Researcher: A lone tryptophan sits among the helical side chains of this site on the flagellar FliJ protein from Streptococcus sanguinis. The target sequence is: MKKQTLEEIEKQSKQTEASLERLSLEKKKLHRKESELFELHLSSLRPLRELQNLAVSAKDSQIYQDLLLDVEGVGIIIEEWGHNRREALKKKETKLQNQLDLLADSRSKLLSETSERKEHG

The starting design, a 70-residue minibinder, is: MKPAKLLEELIEQLIKQFKILEDDFDSEDDDDTEFLMKRIEDVFKDAQKNYYHEIIKELKKDSSKDKKDK

Structure prediction before any mutation:
Amino acid sequence: MKKQTLEEIEKQSKQTEASLERLSLEKKKLHRKESELFELHLSSLRPLRELQNLAVSAKDSQIYQDLLLDVEGVGIIIEEWGHNRREALKKKETKLQNQLDLLADSRSKLLSETSERKEHG
Amino acid sequence: MKPAKLLEELIEQLIKQFKILEDDFDSEDDDDTEFLMKRIEDVFKDAQKNYYHEIIKELKKDSSKDKKDK
């Protein structure tokens, strides 16, 4: 395998750091999207409850209550989606941080070799 | 207006509201958010279907009750 140059290591480190910054922005966007979805879900329940208030019998009221329970599944779907997205972003973050750690090790090794030559010269 | 008609119109409006919200999302996640919106739409459609099923079931009960009464 070819040995990396200091220039290649520093370029790859800069690219990896840029990717981590984009990932931080993705985390903020995800939080906003999840909040907006959940707020819309909660607001959707009000007109359905208003329909339930129009019920003229206990049987009609139970049918509308069952409808509300069914629609509450939207909240579960949003939560599952948000959880899966957060887990995916965490995995990306770990991979990028591990890559930075490896590049930092390579950089330290190369700089130590360069310092040894200067001392001898 | 009949309650079933009101529910149908409300369900259509709610699905539209979620799709409008999806249009504001970042296009890089289109496949992921499209799948999410399909799941949400399916919940609303299934809820409406269950409501219709219960209404039809009640109409059958009333018809059977009338036949048993002399």

Modeller: Its two helices and connecting loop lie along the target's helices. Every structure and binding outcome here is computed, and none is measured.

Researcher: Take D26A with Y51F. Binder D26 forms a salt bridge with target K29, and Y51 rests on target I63 and Y64. Do these replacements sacrifice binding strength?

Modeller: Yes, predicted strength falls sharply, and no reliable pose emerges. A charge and a hydroxyl disappear together, so either could be responsible.

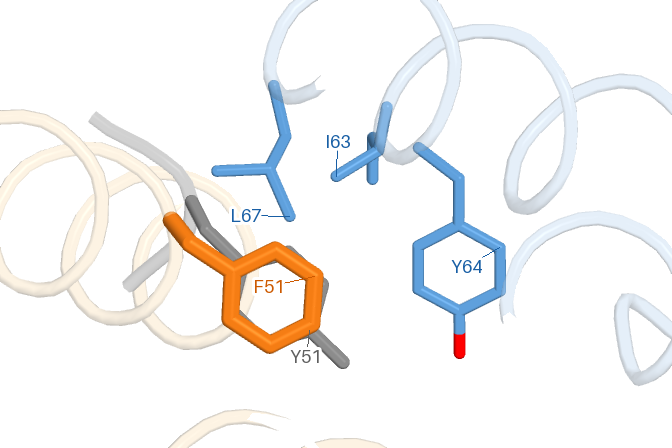
Y51F beside target I63, Y64 and L67, with the old side chain gray, the new one orange and target residues blue. Each close-up shows one of several predicted models, with close polar atoms joined by dashes; the text goes by what most predictions agree on, which may be fewer bonds.

Researcher: R39P and E58M replace residues that pair with target E80 and K59, respectively; R39 also touches I77. True or false: this variant would outperform the current lead.

Modeller: False, it is predicted to underperform badly, with its placement uncertain. Neither newcomer can form a salt bridge, and proline probably disrupts the second helix.

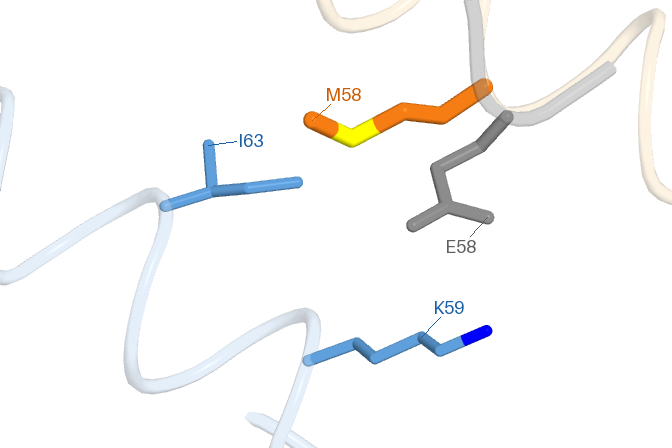
E58M overlaid on the earlier pose, near target K59 and I63.

Researcher: L14 contacts target S44 and L48, while L36 meets target I77 and W81, the tryptophan. Is L14P with L36K predicted to bind more strongly?

Modeller: No, it appears far weaker and finds no convincing pose. Proline may break the first helix, and lysine brings charge to a hydrophobic patch.

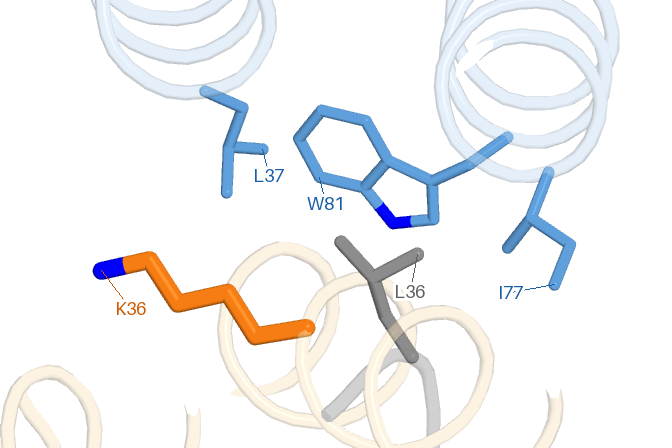
L36K overlaid on the earlier pose, near target L37, I77 and W81.

Researcher: Would you expect F18G, L21P, F25L and D29E to help? F18, L21 and F25 surround target L37, and D29 pairs with target K33 and R85.

Modeller: No, they should greatly hinder engagement, and the pose is unresolved. Glycine and proline likely destabilize the helix while stripping away its hydrophobic cover for L37.

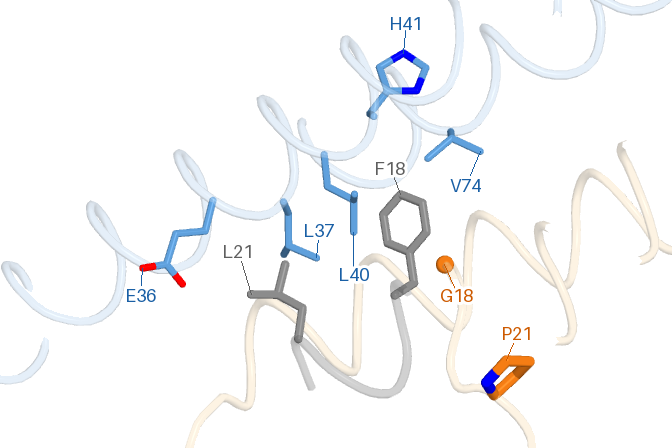
F18G and L21P overlaid on the earlier pose, near target E36, L37, L40, H41 and V74.

Researcher: Next come L7M, F18Y, V43W and Q48M. On the target, L7 touches L51 and L67, F18 reaches L37, L40, H41 and V74, V43 meets V74, and Q48 grazes L67. Is strength sacrificed?

Modeller: Yes, heavily, according to the prediction, which offers no dependable pose. Tryptophan or tyrosine might crowd the interface, though neither is isolated.

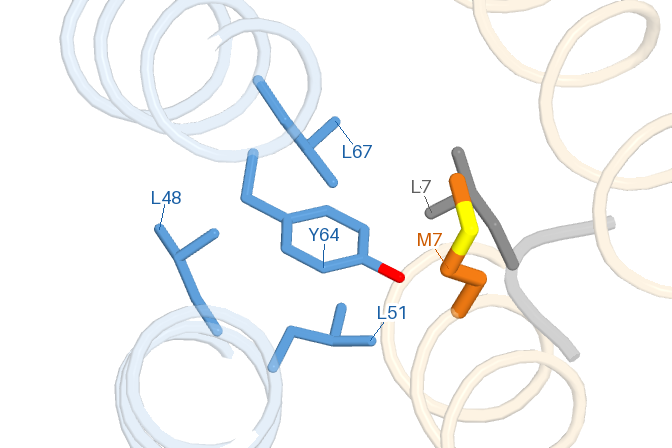
L7M beside target L48, L51, Y64 and L67.

Researcher: Consider L21A, R39E, F44L and N50K. L21 touches target E36 and L37, R39 pairs with E80, F44 covers V71 and V74, and N50 hydrogen-bonds to D70. True or false: this beats the current lead.

Modeller: False, predicted binding is much poorer. Binder L44 keeps both valines and K50 pairs with target D70, but A21 and E39 make only glancing contact. Lost packing and the lost E80 bridge plausibly outweigh the new pairing.

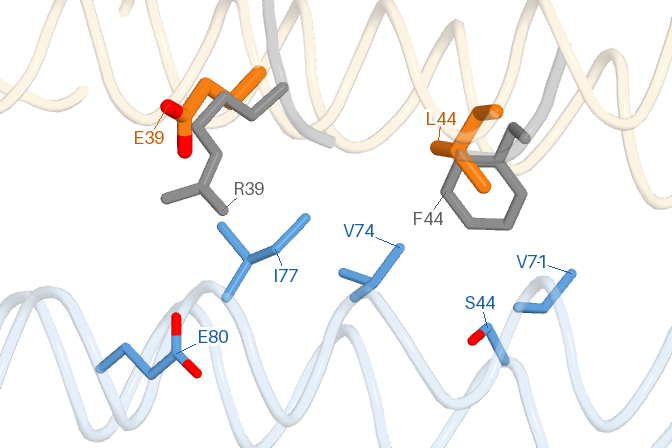
F44L and R39E near target S44, V71, V74, I77 and E80.

Researcher: Are L6N, D26Q, L36F and N50T predicted to strengthen binding? The originals contact target L51, K29, I77 with W81, and D70, respectively.

Modeller: No, binding appears much weaker, without a trustworthy pose. Asparagine is a poor partner for leucine, and phenylalanine may fit awkwardly beside W81, but the cause is unclear.

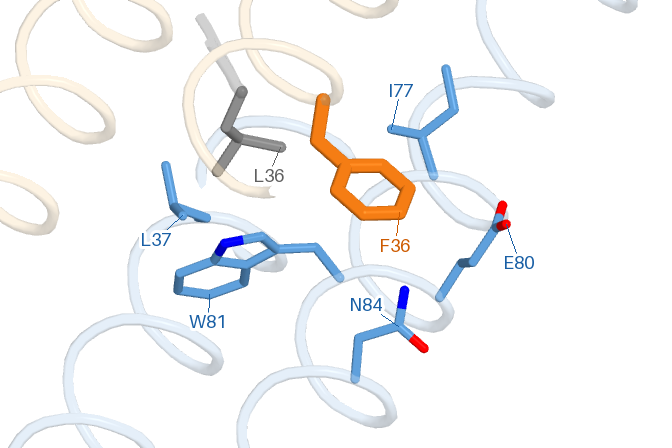
L36F near target L37, I77, E80, W81 and N84.

Researcher: Should L21Q with T33I help? L21 lies against target E36 and L37, and T33 just brushes W81.

Modeller: No, the pair should hinder binding severely, and no clear pose forms. A polar amide may suit target L37 poorly, although isoleucine could contribute too.

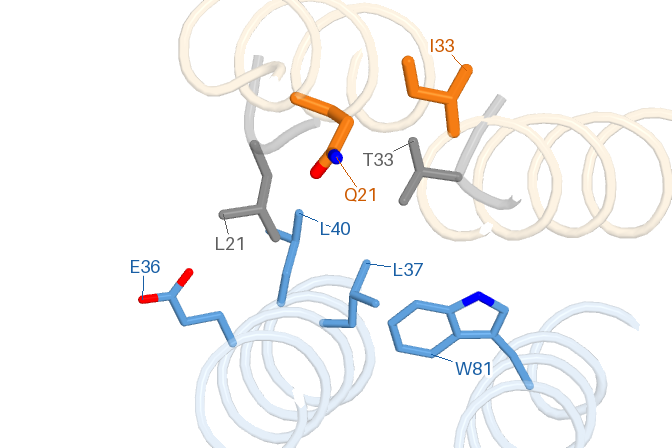
L21Q and T33I overlaid on the earlier pose, near target E36, L37, L40 and W81.

Researcher: L10 nestles against target P47, L48 and L51, and L21 against E36 and L37. Does L10I with L21E cost strength?

Modeller: Yes, the predicted loss is large and the placement unreliable. Glutamate could repel target E36. Alanine, proline and glutamine at this position also accompany losses, suggesting a need for hydrophobic bulk.

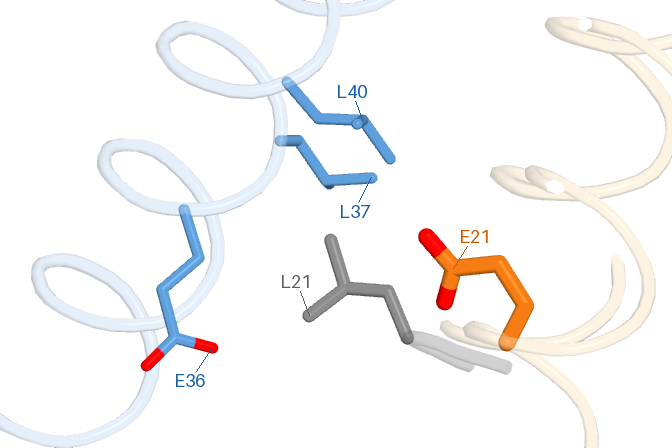
L21E overlaid on the earlier pose, near target E36, L37 and L40.

Researcher: L7M and R39E alter the contacts with target L51 and L67, and with I77 and E80. True or false: together they outperform the current lead.

Modeller: False, they are modelled as far worse, with no settled pose. The charge reversal may turn attraction to target E80 into repulsion.

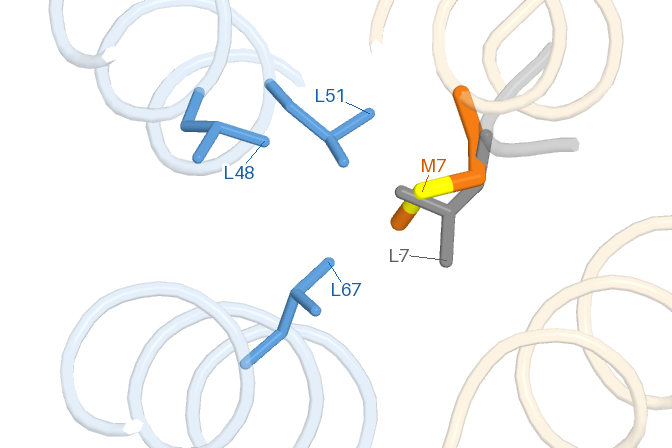
L7M beside target L48, L51 and L67.

Researcher: Now R39E, at that same E80 bridge, joins F25L, where the loop rests on target K33 and L37. Is stronger binding predicted?

Modeller: No, it looks much weaker, and the pose is doubtful. R39E is a recurring suspect, though leucine also offers less surface than phenylalanine.

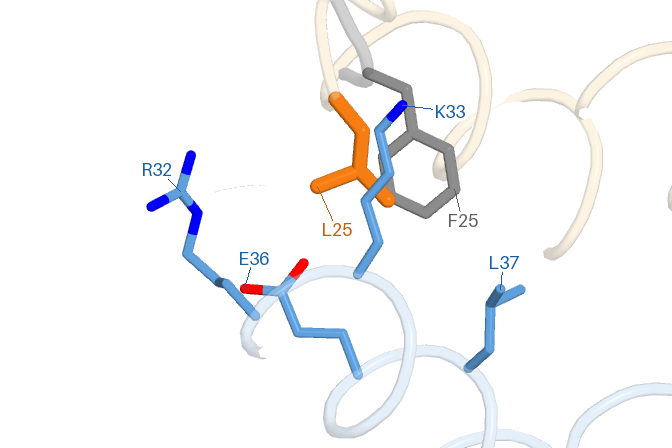
F25L near target R32, K33, E36 and L37.

Researcher: Would you expect Y51A with D62R to help? Y51 rests on target I63 and Y64, while D62 has no consistent partner.

Modeller: Yes, it should help, and this becomes the current lead. A51 contacts target L67, and R62 hydrogen-bonds to S57 and pairs with D60. Binder A47 now meets target D70, and E54 takes over the K59 bridge from E58. A smaller residue may let the helix settle while arginine complements D60, but their effects cannot be separated.

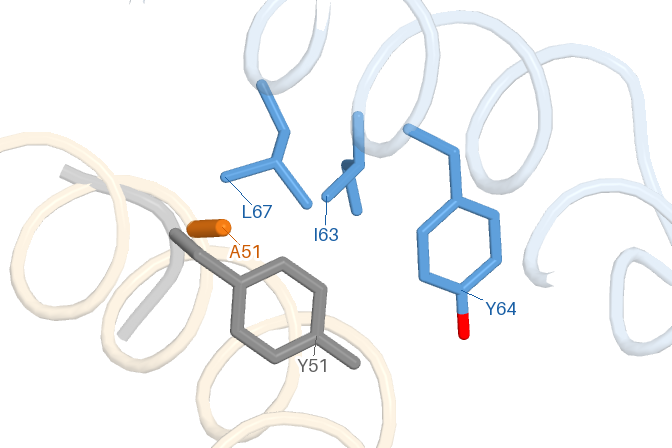
Y51A beside target I63, Y64 and L67.

Researcher: On that background, do M37I, A51V, E54I and E58D sacrifice strength? M37 skims target L37, A51 touches L67, E54 meets K59 and I63, and E58 lies by K59 and D60.

Modeller: Yes, a great deal is predicted to go, along with any credible pose. The E54 salt bridge becomes impossible, and these β-branched replacements may strain the helix.

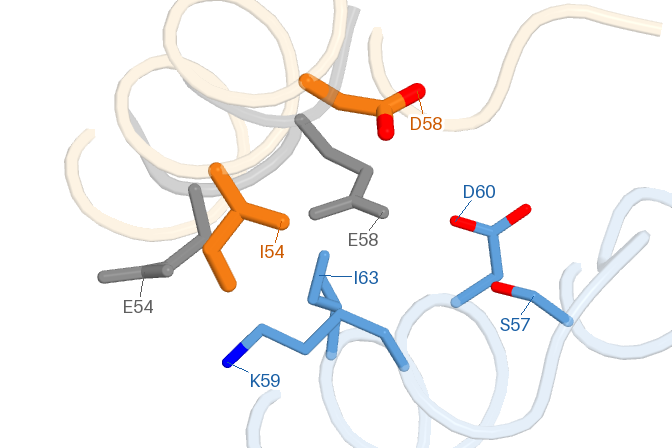
E54I and E58D overlaid on the earlier pose, near target S57, K59, D60 and I63.

Researcher: Take F18H, D26Q, R39E and A47K. F18 sits among target L37, L40, H41 and V74, D26 pairs with K29, R39 with E80, and A47 touches D70. True or false: this variant wins.

Modeller: False, it is predicted to trail far behind, in a different pose. K47 pairs with target D70, but the other replacements hold no lasting contact. That bridge apparently cannot offset the lost anchors.

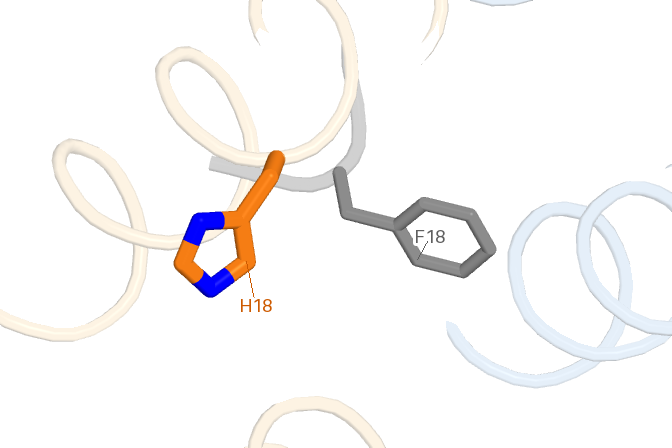
F18H, with the old binder overlaid on the new pose and no target residue close enough to draw.

Researcher: Is L10F with F25E predicted to bind more strongly? L10 contacts target P47, L48 and L51, and F25 covers K33 and L37.

Modeller: No, it appears far weaker, with no assured pose. Phenylalanine may overfill the leucine's space, while glutamate gives up hydrophobic cover for target L37.

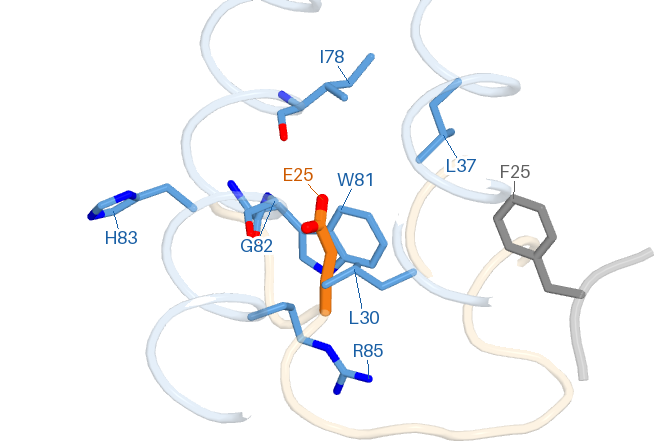
F25E overlaid on the earlier pose, near target residues including L37, I78, W81 and R85.

Researcher: Should L7H, L14V, F18A and I40R help? On the target, L7 touches L67, L14 meets S44 and L48, F18 covers the L37 patch, and I40 meets V74.

Modeller: No, they should hinder it greatly, and the binder shifts. H7 contacts target L51 and hydrogen-bonds to Y64, but V14 and A18 disengage, and R40 only skims E80 and N84. Too little hydrophobic packing probably remains.

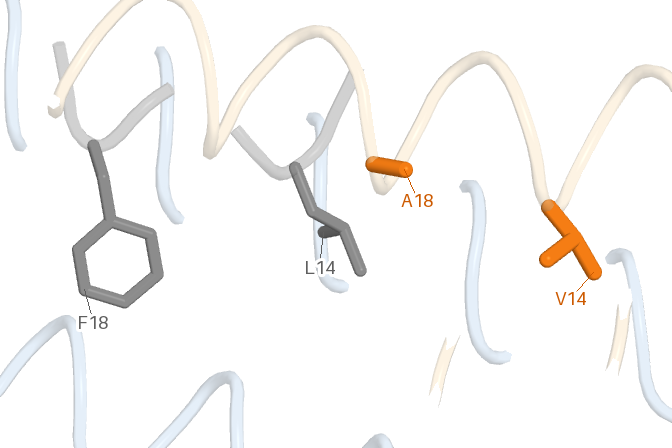
F18A and L14V, with the old binder overlaid on the new pose and no target residue close enough to draw.

Researcher: Do E8K, T33L, I55L and E58Q sacrifice strength? E8 has no regular partner, T33 brushes target W81, I55 grazes I63 and Y64, and E58 touches K59 near acidic D60.

Modeller: No, predicted strength improves, making this the current lead. L33 packs against target W81, and L55 against I63 and Y64. Q58 keeps the K59 contact, and K8 stays unengaged. Binder S27 gains a hydrogen bond to target K33, while the K29 and K59 bridges lapse. Fuller packing and less repulsion from D60 may share the credit.

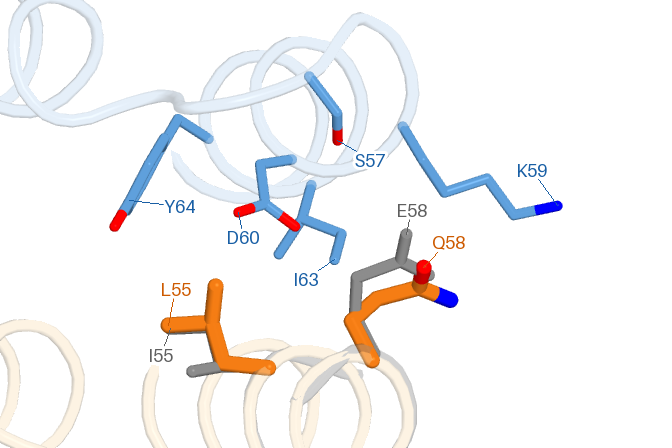
E58Q and I55L near target S57, K59, D60, I63 and Y64.

Researcher: L6 now only grazes target L54, and Q13 has no stable contact. True or false: L6Q with Q13D outperforms the current lead.

Modeller: False, it is predicted to fall far short, in an altered pose where neither replacement engages. The original contacts do not explain so large a loss.

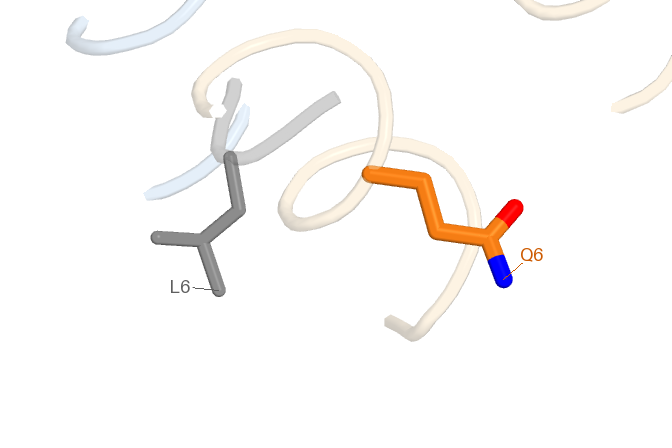
L6Q, with the old binder overlaid on the new pose and no target residue close enough to draw.

Researcher: Is L6Q, at that light L54 contact, predicted to bind more strongly alongside S27K? S27 hydrogen-bonds to target K33.

Modeller: No, it appears much weaker. The pose changes, and neither replacement keeps a partner. Lysine may repel target K33, and the recurrence of L6Q hints that leucine matters there, perhaps for the binder's fold.

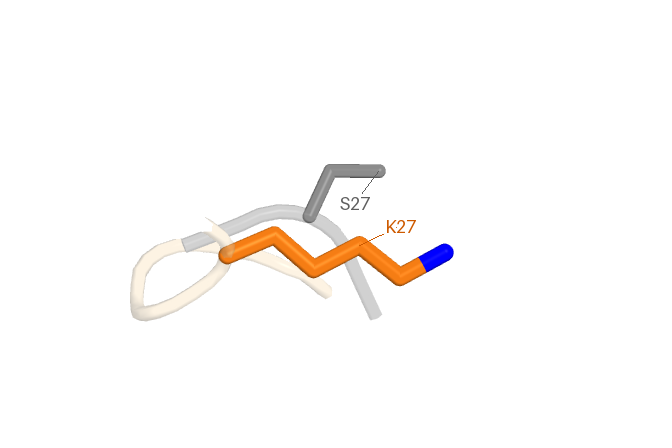
S27K, with the old binder overlaid on the new pose and no target residue close enough to draw.

Researcher: Which design is best overall?

Modeller: The one carrying Y51A, D62R, E8K, T33L, I55L and E58Q. It has a confidently modelled interface and is predicted to bind far better than the start: MKPAKLLKELIEQLIKQFKILEDDFDSEDDDDLEFLMKRIEDVFKDAQKNAYHELIKQLKKRSSKDKKDK

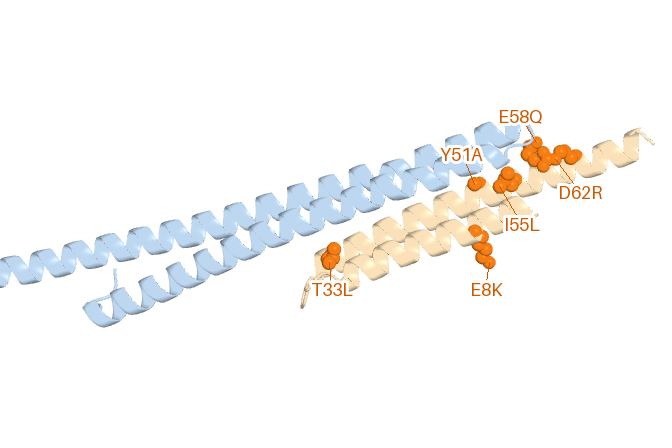
The final complex, with the target pale blue, the binder pale orange and side chains that differ from the start as orange spheres.

Researcher: What does this target want from a binder?

Modeller: The predictions favor a long hydrophobic face. Binder L7, L10 and L14 cover target L67, L51 and L48, while F18, L21 and F25 surround L37. Along the second helix, leucines at 33 and 36 meet target W81, and I40, V43 and F44 gather around V74. A small residue at binder 51 faces target L67, with leucine at 55 against I63 and Y64.

At the edges, they favor arginines at binder 39 and 62 for target E80 and D60, neutral glutamine at 58, and a hydrogen-bonding serine at 27. They disfavor helical prolines, smaller or polar replacements around target L37, like charges facing each other, and possibly polar residues at binder 6. Because the replacements come in groups, each single-position preference remains an inference.